# Reading a minibinder interface, one step at a time

The starting design is a 69-residue minibinder that lays two helices against a YybH family protein from Pseudomonadota.

Target sequence: MTMPKLSMTRRDAISALGAAAFAGATGTTALAQSAPTTRKIAVRPHQIVERVAEFMANRDLEGVVSMFHPDVRIALDPDNAEPVVGHDAVREIFAGPCEARAILKARVTGEMINGDMALLQGDWTMEGQDGTPMGGGTSTEVAKQLPNGGWTYFIDCPISVPKPVRG

Starting binder: MREERLRRILRQYFIALEDLEIILRFFDEYYRRNGGLSEEAREDLRSIVRMYGRRLRRLAREYREVARE

This is the structural model for those sequences.
Amino acid sequence: MTMPKLSMTRRDAISALGAAAFAGATGTTALAQSAPTTRKIAVRPHQIVERVAEFMANRDLEGVVSMFHPDVRIALDPDNAEPVVGHDAVREIFAGPCEARAILKARVTGEMINGDMALLQGDWTMEGQDGTPMGGGTSTEVAKQLPNGGWTYFIDCPISVPKPVRG
Amino acid sequence: MREERLRRILRQYFIALEDLEIILRFFDEYYRRNGGLSEEAREDLRSIVRMYGRRLRRLAREYREVARE
């Protein structure tokens, strides 16, 4: 009866995040001595998703990965609860969207901070450059602060509990 | 193999338990440091507990079903 097209099925979200991963990268020796610019960090927990969106817009997959804790757990689909763990999993999830420069729009609707940990809730959508829907949902994350001061996702549930539509 | 499927289900179950424990400890520590939880935070806690409750119950059912074959 209820047919919310924007709630996205778990398979649609997984397909959108994992499509078109071509590993044709040509190695380049990086010399960083004259420009020790570190990759931009999230200095506040609510900035993590903004950094992810910025890194994807620039096809910077390692930037996206840096927004996740090395031991991150991602529960992509609550109905198929096989969480993925770690940075290699993040690379697999975001390789396609990052190559496509997918447009991630998000709004943090809740933020609780306690020391080096935070709990985040939000709403997000992802679409291709041509406007094709690639995913969306209500997210819940635990963020953890790294020793360098940067905030990263430690537990990520990008499609958490369905909630009533807010007016 | 059935045994491998059972191990995968158990691993998923324990990861979900560990994650829920981390979240519950976060709420408990926050409560103690801040003297309580707002209504919004309490609703968030209930929602998260429901999410993990559904996940854990589903995994337990799957384990029992695979173990019975």

Helix 1 runs from the target loop bearing E82 and P83 across several strands. Binder E18 and D19 form salt bridges with target R73, while binder F26, F27 and Y30 cover a largely hydrophobic patch around target M112 and L119. Helix 2 runs back from target M112, past K163 and C157, to P78 and D79.

All structures and outcomes here are computed: a predicted interface score judges each step, and nothing is measured. Substitutions are always in the binder, and each variant is compared with the parent sequence, the best design up to that point.

## 1. Q12N, D19E, F27Q and R55A

Predicted affinity decreases sharply, and the model cannot place the variant reliably. In the parent, D19 pairs with target R73 and F27 lies against target M112 and L119. Glutamate keeps the charge but lengthens the reach, and glutamine puts a polar amide on a hydrophobic surface. Either could hurt, but four simultaneous changes leave the cause open.

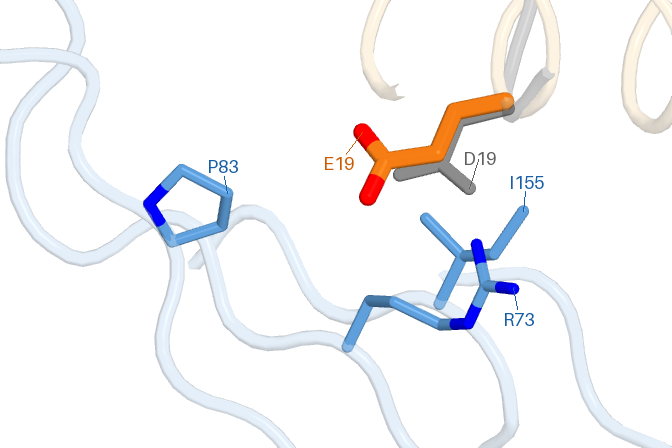
D19E near target R73, P83 and I155, with the variant laid onto the parent's pose; the old side chain is gray, the new one orange and target residues blue. Throughout, dashed lines are the polar contacts of just the one model drawn; the discussion ignores those that don't recur across predictions.

## 2. Q12R, I22Y, L37I and R55I

This variant scores far below the parent and has no dependable binding mode. Q12 originally rests on target E82 and P83, and I22 on target I155, while L37 and R55 only graze the target. Larger side chains at 12 and 22 might crowd those contacts, though neither is tested alone.

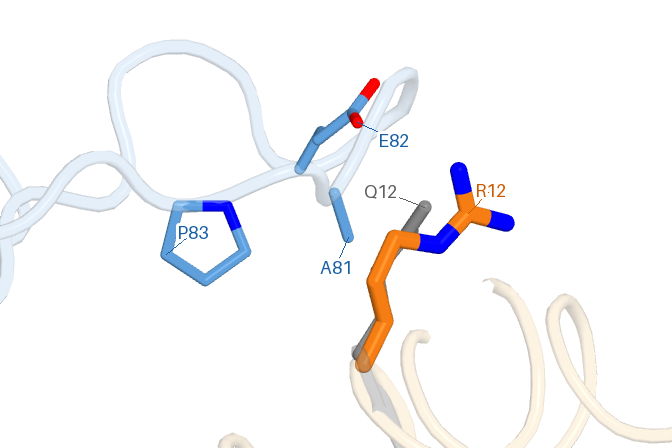
Q12R near target A81, E82 and P83, with the variant laid onto the parent's pose.

## 3. Q12M, F26V, Y30T and R55L

The combination is inferior by the score, and the binder docks differently. F26 leaves the target M112 patch, its valine replacement landing on target R73 and P83, while M12 moves to target Q121 and L55 to target L119. Removing two aromatic rings plausibly loosens the hold that sets the original orientation.

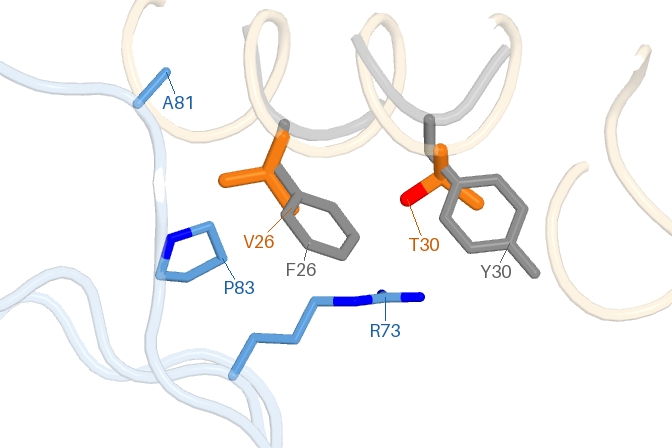
F26V and Y30T near target R73, A81 and P83, with the parent binder laid onto the new pose.

## 4. D19W and M51Y

The pair is predicted to be strongly deleterious, with no trustworthy pose. Tryptophan cannot replace the salt bridge from D19 to target R73, and it adds considerable bulk beside target I155. That is a reasonable suspect, although M51Y also alters a contact, with target C157 and S160.

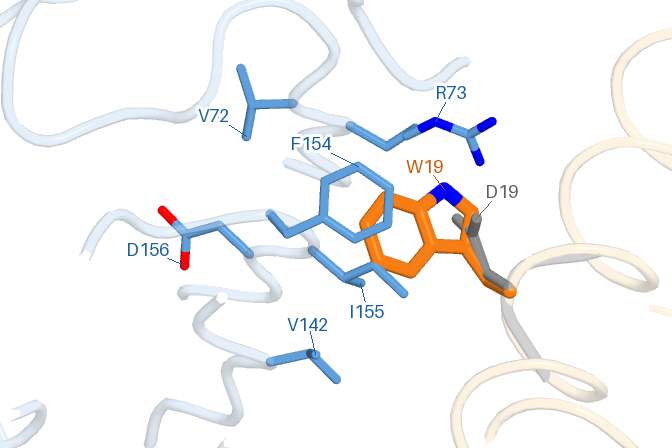
D19W near target R73, V142 and I155, with the variant laid onto the parent's pose.

## 5. F26N and S47W

These substitutions are expected to reduce affinity greatly, and the docking becomes uncertain. The parent's F26 spans target M112, N114, M117, A118 and L119, a surface that a small, polar asparagine would cover poorly. Tryptophan at 47, where serine just brushes target V161 and K163, may contribute too.

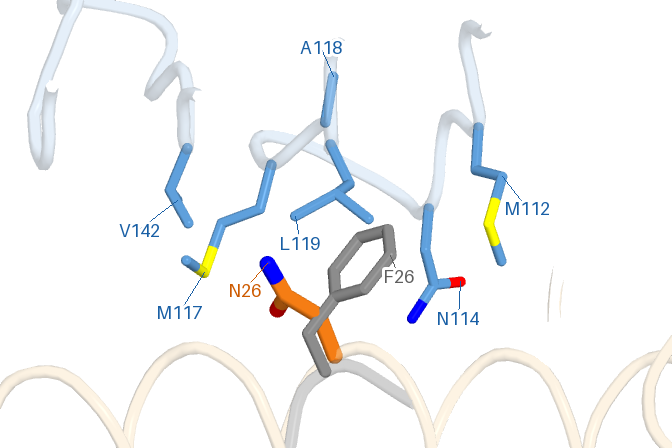
F26N near target M112, M117 and L119, with the variant laid onto the parent's pose.

## 6. D44E and R58K

Predicted affinity decreases, although both charges are conserved. E44 touches target L119 and Q121 but loses the aspartate's salt bridge to target K163. K58 stays against target D79 without the arginine's hydrogen bonds to the backbone of target P78 and D79. Side-chain length and shape seem to matter as well as charge.

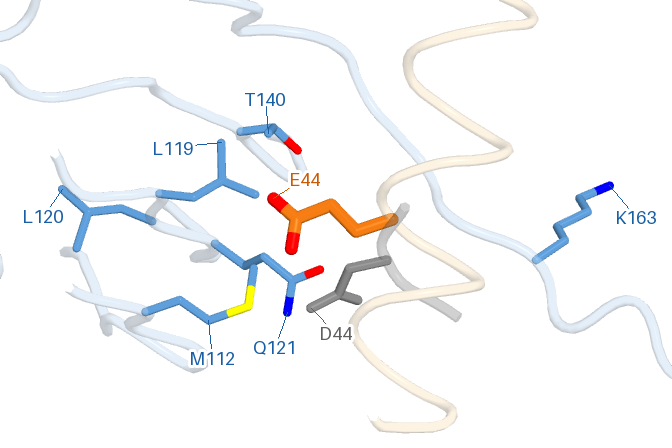
D44E near target L119, Q121 and K163.

## 7. A41Q and R54M

This variant scores above the parent and becomes the new parent sequence. Q41 meets target M112 as alanine did, with a longer side chain to offer. M54 has no lasting contact, where arginine skimmed target V161 and P162. Binder R33 also settles against target N114. These modest changes do not clearly explain the gain.

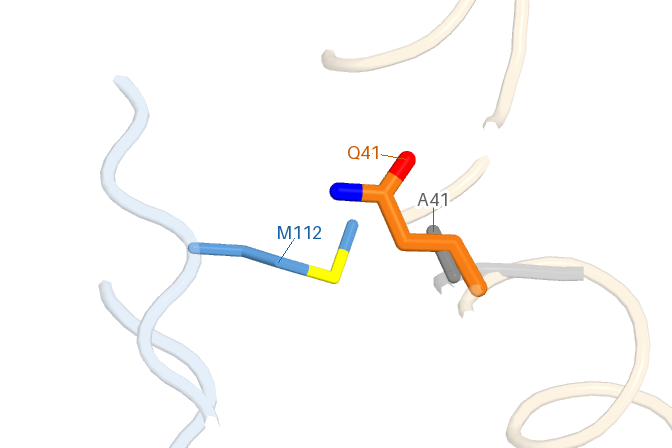
A41Q beside target M112.

## 8. Q12V, E18A, F27Y and R58K

The set is predicted to be deleterious. A18 gives up the salt bridge to target R73, and binder D19 stops packing against that same arginine. Y27 retains the phenylalanine's partners, and K58 trades a backbone hydrogen bond for a salt bridge with target D79. A weaker hold on target R73 is one possible explanation.

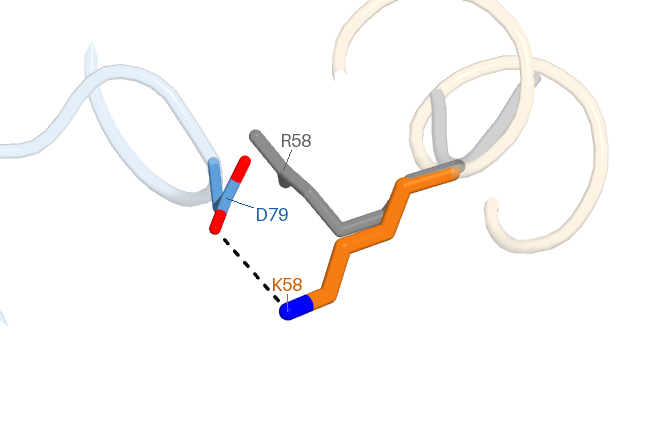
R58K beside target D79, with the parent binder laid onto the new pose.

## 9. R8M, I15L, R33E and Y52R

The variant is far inferior by the score. L15 gains contact with target P83, but E33 loses the hydrogen bond to target N114, and binder R58 loses its bond to the backbone of target D79. R52 also puts a charge near hydrophobic target I155 and C157. Any of these last three changes could contribute.

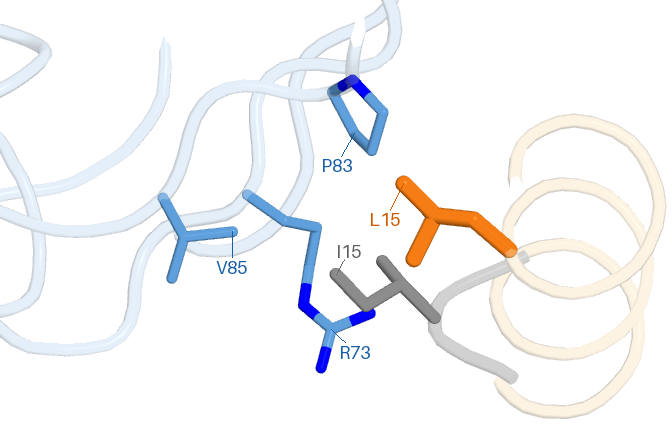
I15L near target R73, P83 and V85.

## 10. F27I and I48V

Predicted affinity decreases with these smaller hydrophobic residues. I27 still reaches target M112 and L119, but V48, one carbon shorter than isoleucine, withdraws from target L119 and hardly reaches target T140. The likely lesson is that a side chain must fill the space as well as be nonpolar.

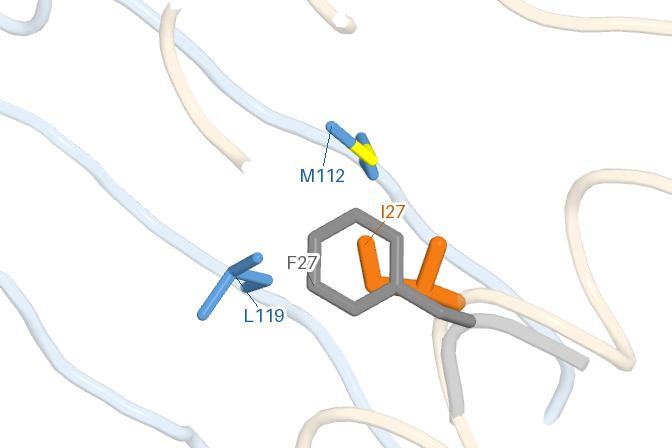
F27I beside target M112 and L119.

## 11. R11Q, I15L, F27A and M51E

The result scores far below the parent. A27 no longer holds target M112 or L119, and E51 shifts from target C157 to the more polar S160. Both changes remove hydrophobic contact, which probably outweighs the new contact between L15 and target P83.

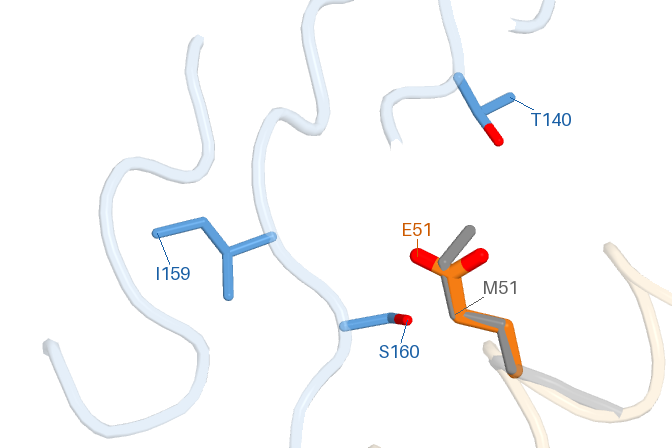
M51E near target T140, I159 and S160, with the parent binder laid onto the new pose.

## 12. E29Q

This substitution is predicted to be neutral, and the parent stays. Glutamate and glutamine both lie at the fringe of target N114, so the negative charge appears to do little here.

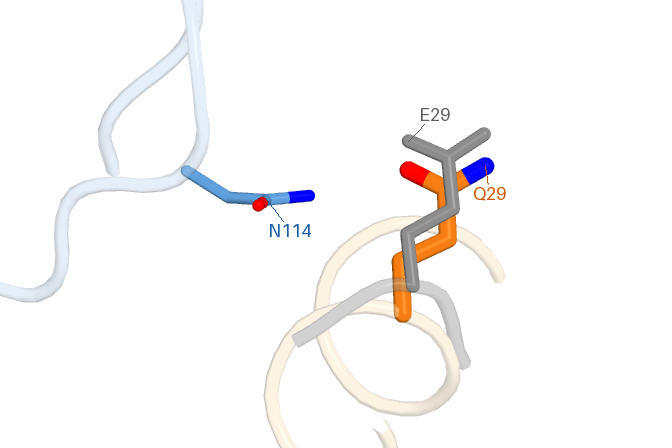
E29Q near target N114.

## 13. E62I

Predicted affinity increases, and I62 is carried forward. Glutamate makes no consistent contact, whereas isoleucine rests on target P78, whose ring suits a nonpolar partner. Removing a negative charge near target D79 may also help. The neighborhood rearranges: binder Q12 gains hydrogen bonds to the backbone of target P78 and A81, binder R11 meets target P83, and binder R58 releases target D79.

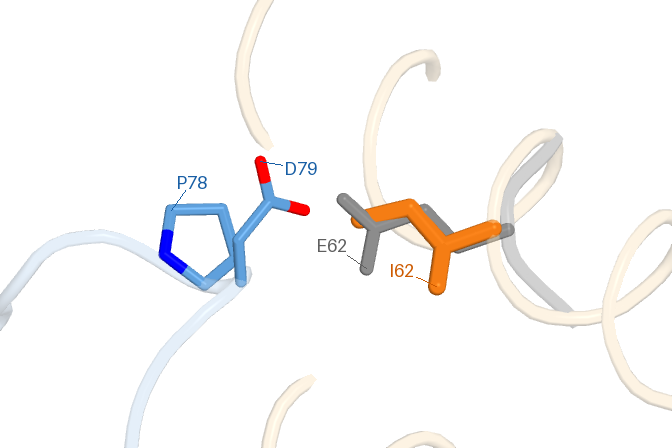
E62I near target P78 and D79, with the parent binder laid onto the new pose.

## 14. E18D

The score is essentially unchanged, so E18 is kept. The shorter aspartate still forms the salt bridge with target R73, suggesting that either acid can serve at this position.

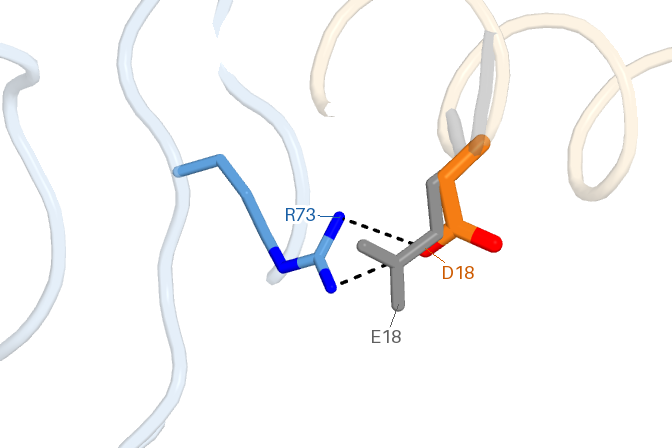
E18D beside target R73.

## 15. R55A

This substitution is expected to reduce affinity. In the current parent, R55 lies against target A75 and hydrogen-bonds to the backbone of target L76. Alanine touches target I159 instead and has no side-chain donor, while binder Q12 loses its bond to target P78. Arginine apparently helps secure this loop, consistent with the lower scores of the earlier variants that replace it.

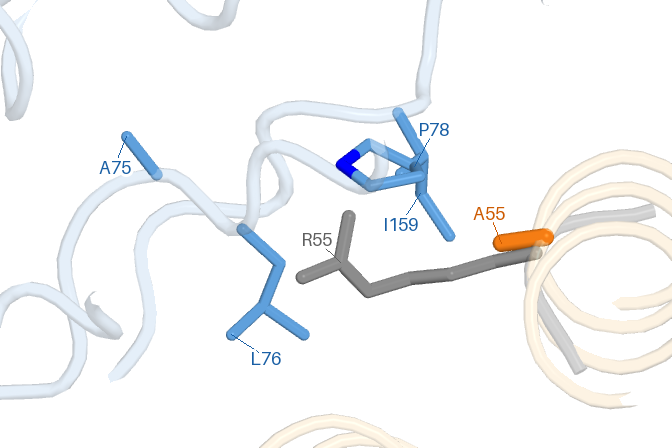
R55A near target A75, L76, P78 and I159.

## 16. Q12A, V49A, M51W and Y52W

The variant is superior by the score, and all four substitutions enter the parent sequence. W51 keeps the methionine's contacts with target C157 and V161 and adds target A75, D77, P78 and S160. W52 sits against target I155 and C157, which tyrosine only grazes.

A12 gives up two backbone hydrogen bonds but lies close to target A81 and P83, and position 49 stays off the interface. Broader coverage by the indole rings is an attractive explanation, though no substitution is isolated. Aromatic character alone is no guarantee, as the M51Y variant in step 4 shows.

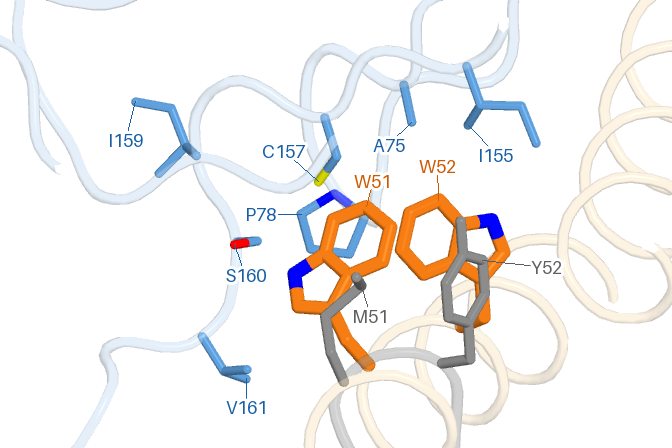
M51W and Y52W near target A75, P78, I155, C157 and V161.

## 17. F26Y

Predicted affinity decreases sharply. Tyrosine keeps all the phenylalanine's partners and adds hydrogen bonds to the backbone of target M112 and I113, while binder Y30 loses contact with target I113. The contacts alone do not account for so large a drop. The hydroxyl may be costly to bury or may disturb a close fit, so extra hydrogen bonds need not mean a better interface.

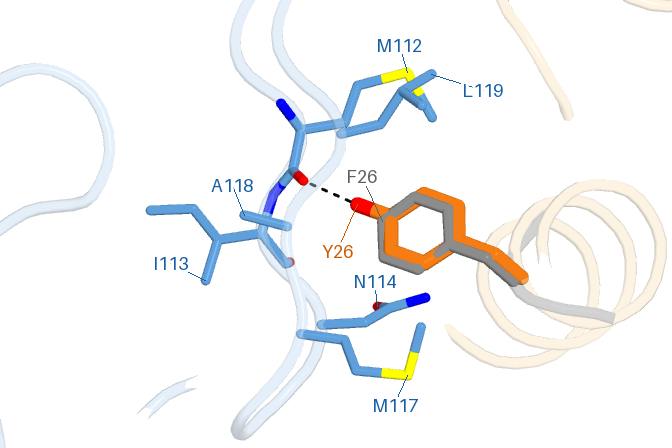
F26Y near target M112, I113, N114 and L119.

## 18. L59V

The variant scores about level with the parent, which is retained. Leucine rests on target A81, while valine only brushes it and target P78 and N80. Contacts appear between binder A12 and target E82, and between binder E40 and target R166, with no clear net effect.

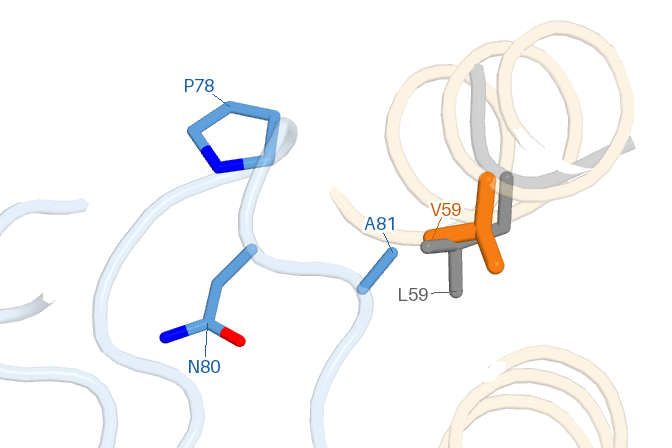
L59V near target P78, N80 and A81.

## 19. R8K

The exchange is predicted to be neutral and is not carried forward. Lysine preserves the salt bridge to target E82 but loses the arginine's packing against target E82 and P83. Either basic residue seems adequate here.

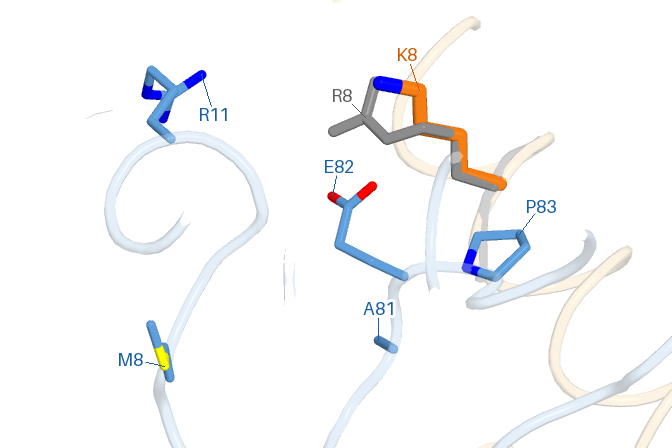
R8K near target A81, E82 and P83.

## What this target wants from a binder

The best design comes from step 16 and carries Q12A, A41Q, V49A, M51W, Y52W, R54M and E62I. It scores far above the start, with a confidently predicted interface.

Final binder: MREERLRRILRAYFIALEDLEIILRFFDEYYRRNGGLSEEQREDLRSIARWWGMRLRRLARIYREVARE

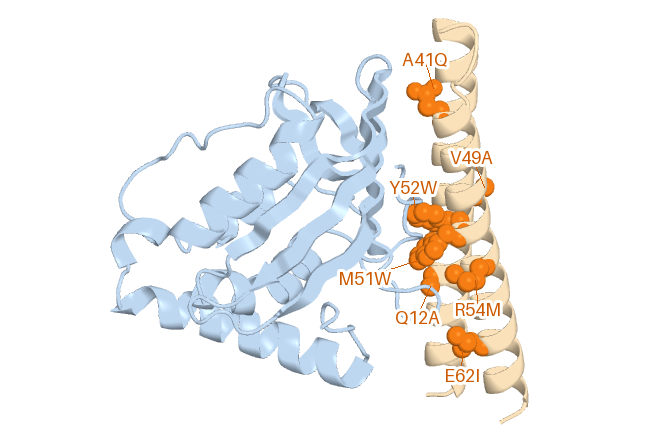
The final complex, with the target pale blue, the binder pale orange and side chains that differ from the start as orange spheres.

The predictions favor two hydrophobic clusters. Binder F26, F27 and Y30 cover the target M112 patch, with Q41 alongside and I48 on nearby target T140. Binder W51 and W52 spread over target C157 and its neighbors, although the evidence for them comes from a combined change. Isoleucine at 62, beside the target loop from P78 to A81, is beneficial on its own by the score.

Around these clusters, the predictions favor well-placed charges: an acid at binder position 18 and aspartate at 19 for target R73, aspartate at 44 for target K163, a base at 8 for target E82, and arginine at 55 for the backbone of the target loop around P78. Binder positions 29 and 59 tolerate the conservative changes tried.

The clearest things to avoid are a hydroxyl on F26 and truncation of R55, each predicted to be deleterious alone. The combined variants also argue, less directly, against replacing D19 or placing smaller or polar side chains in either hydrophobic cluster.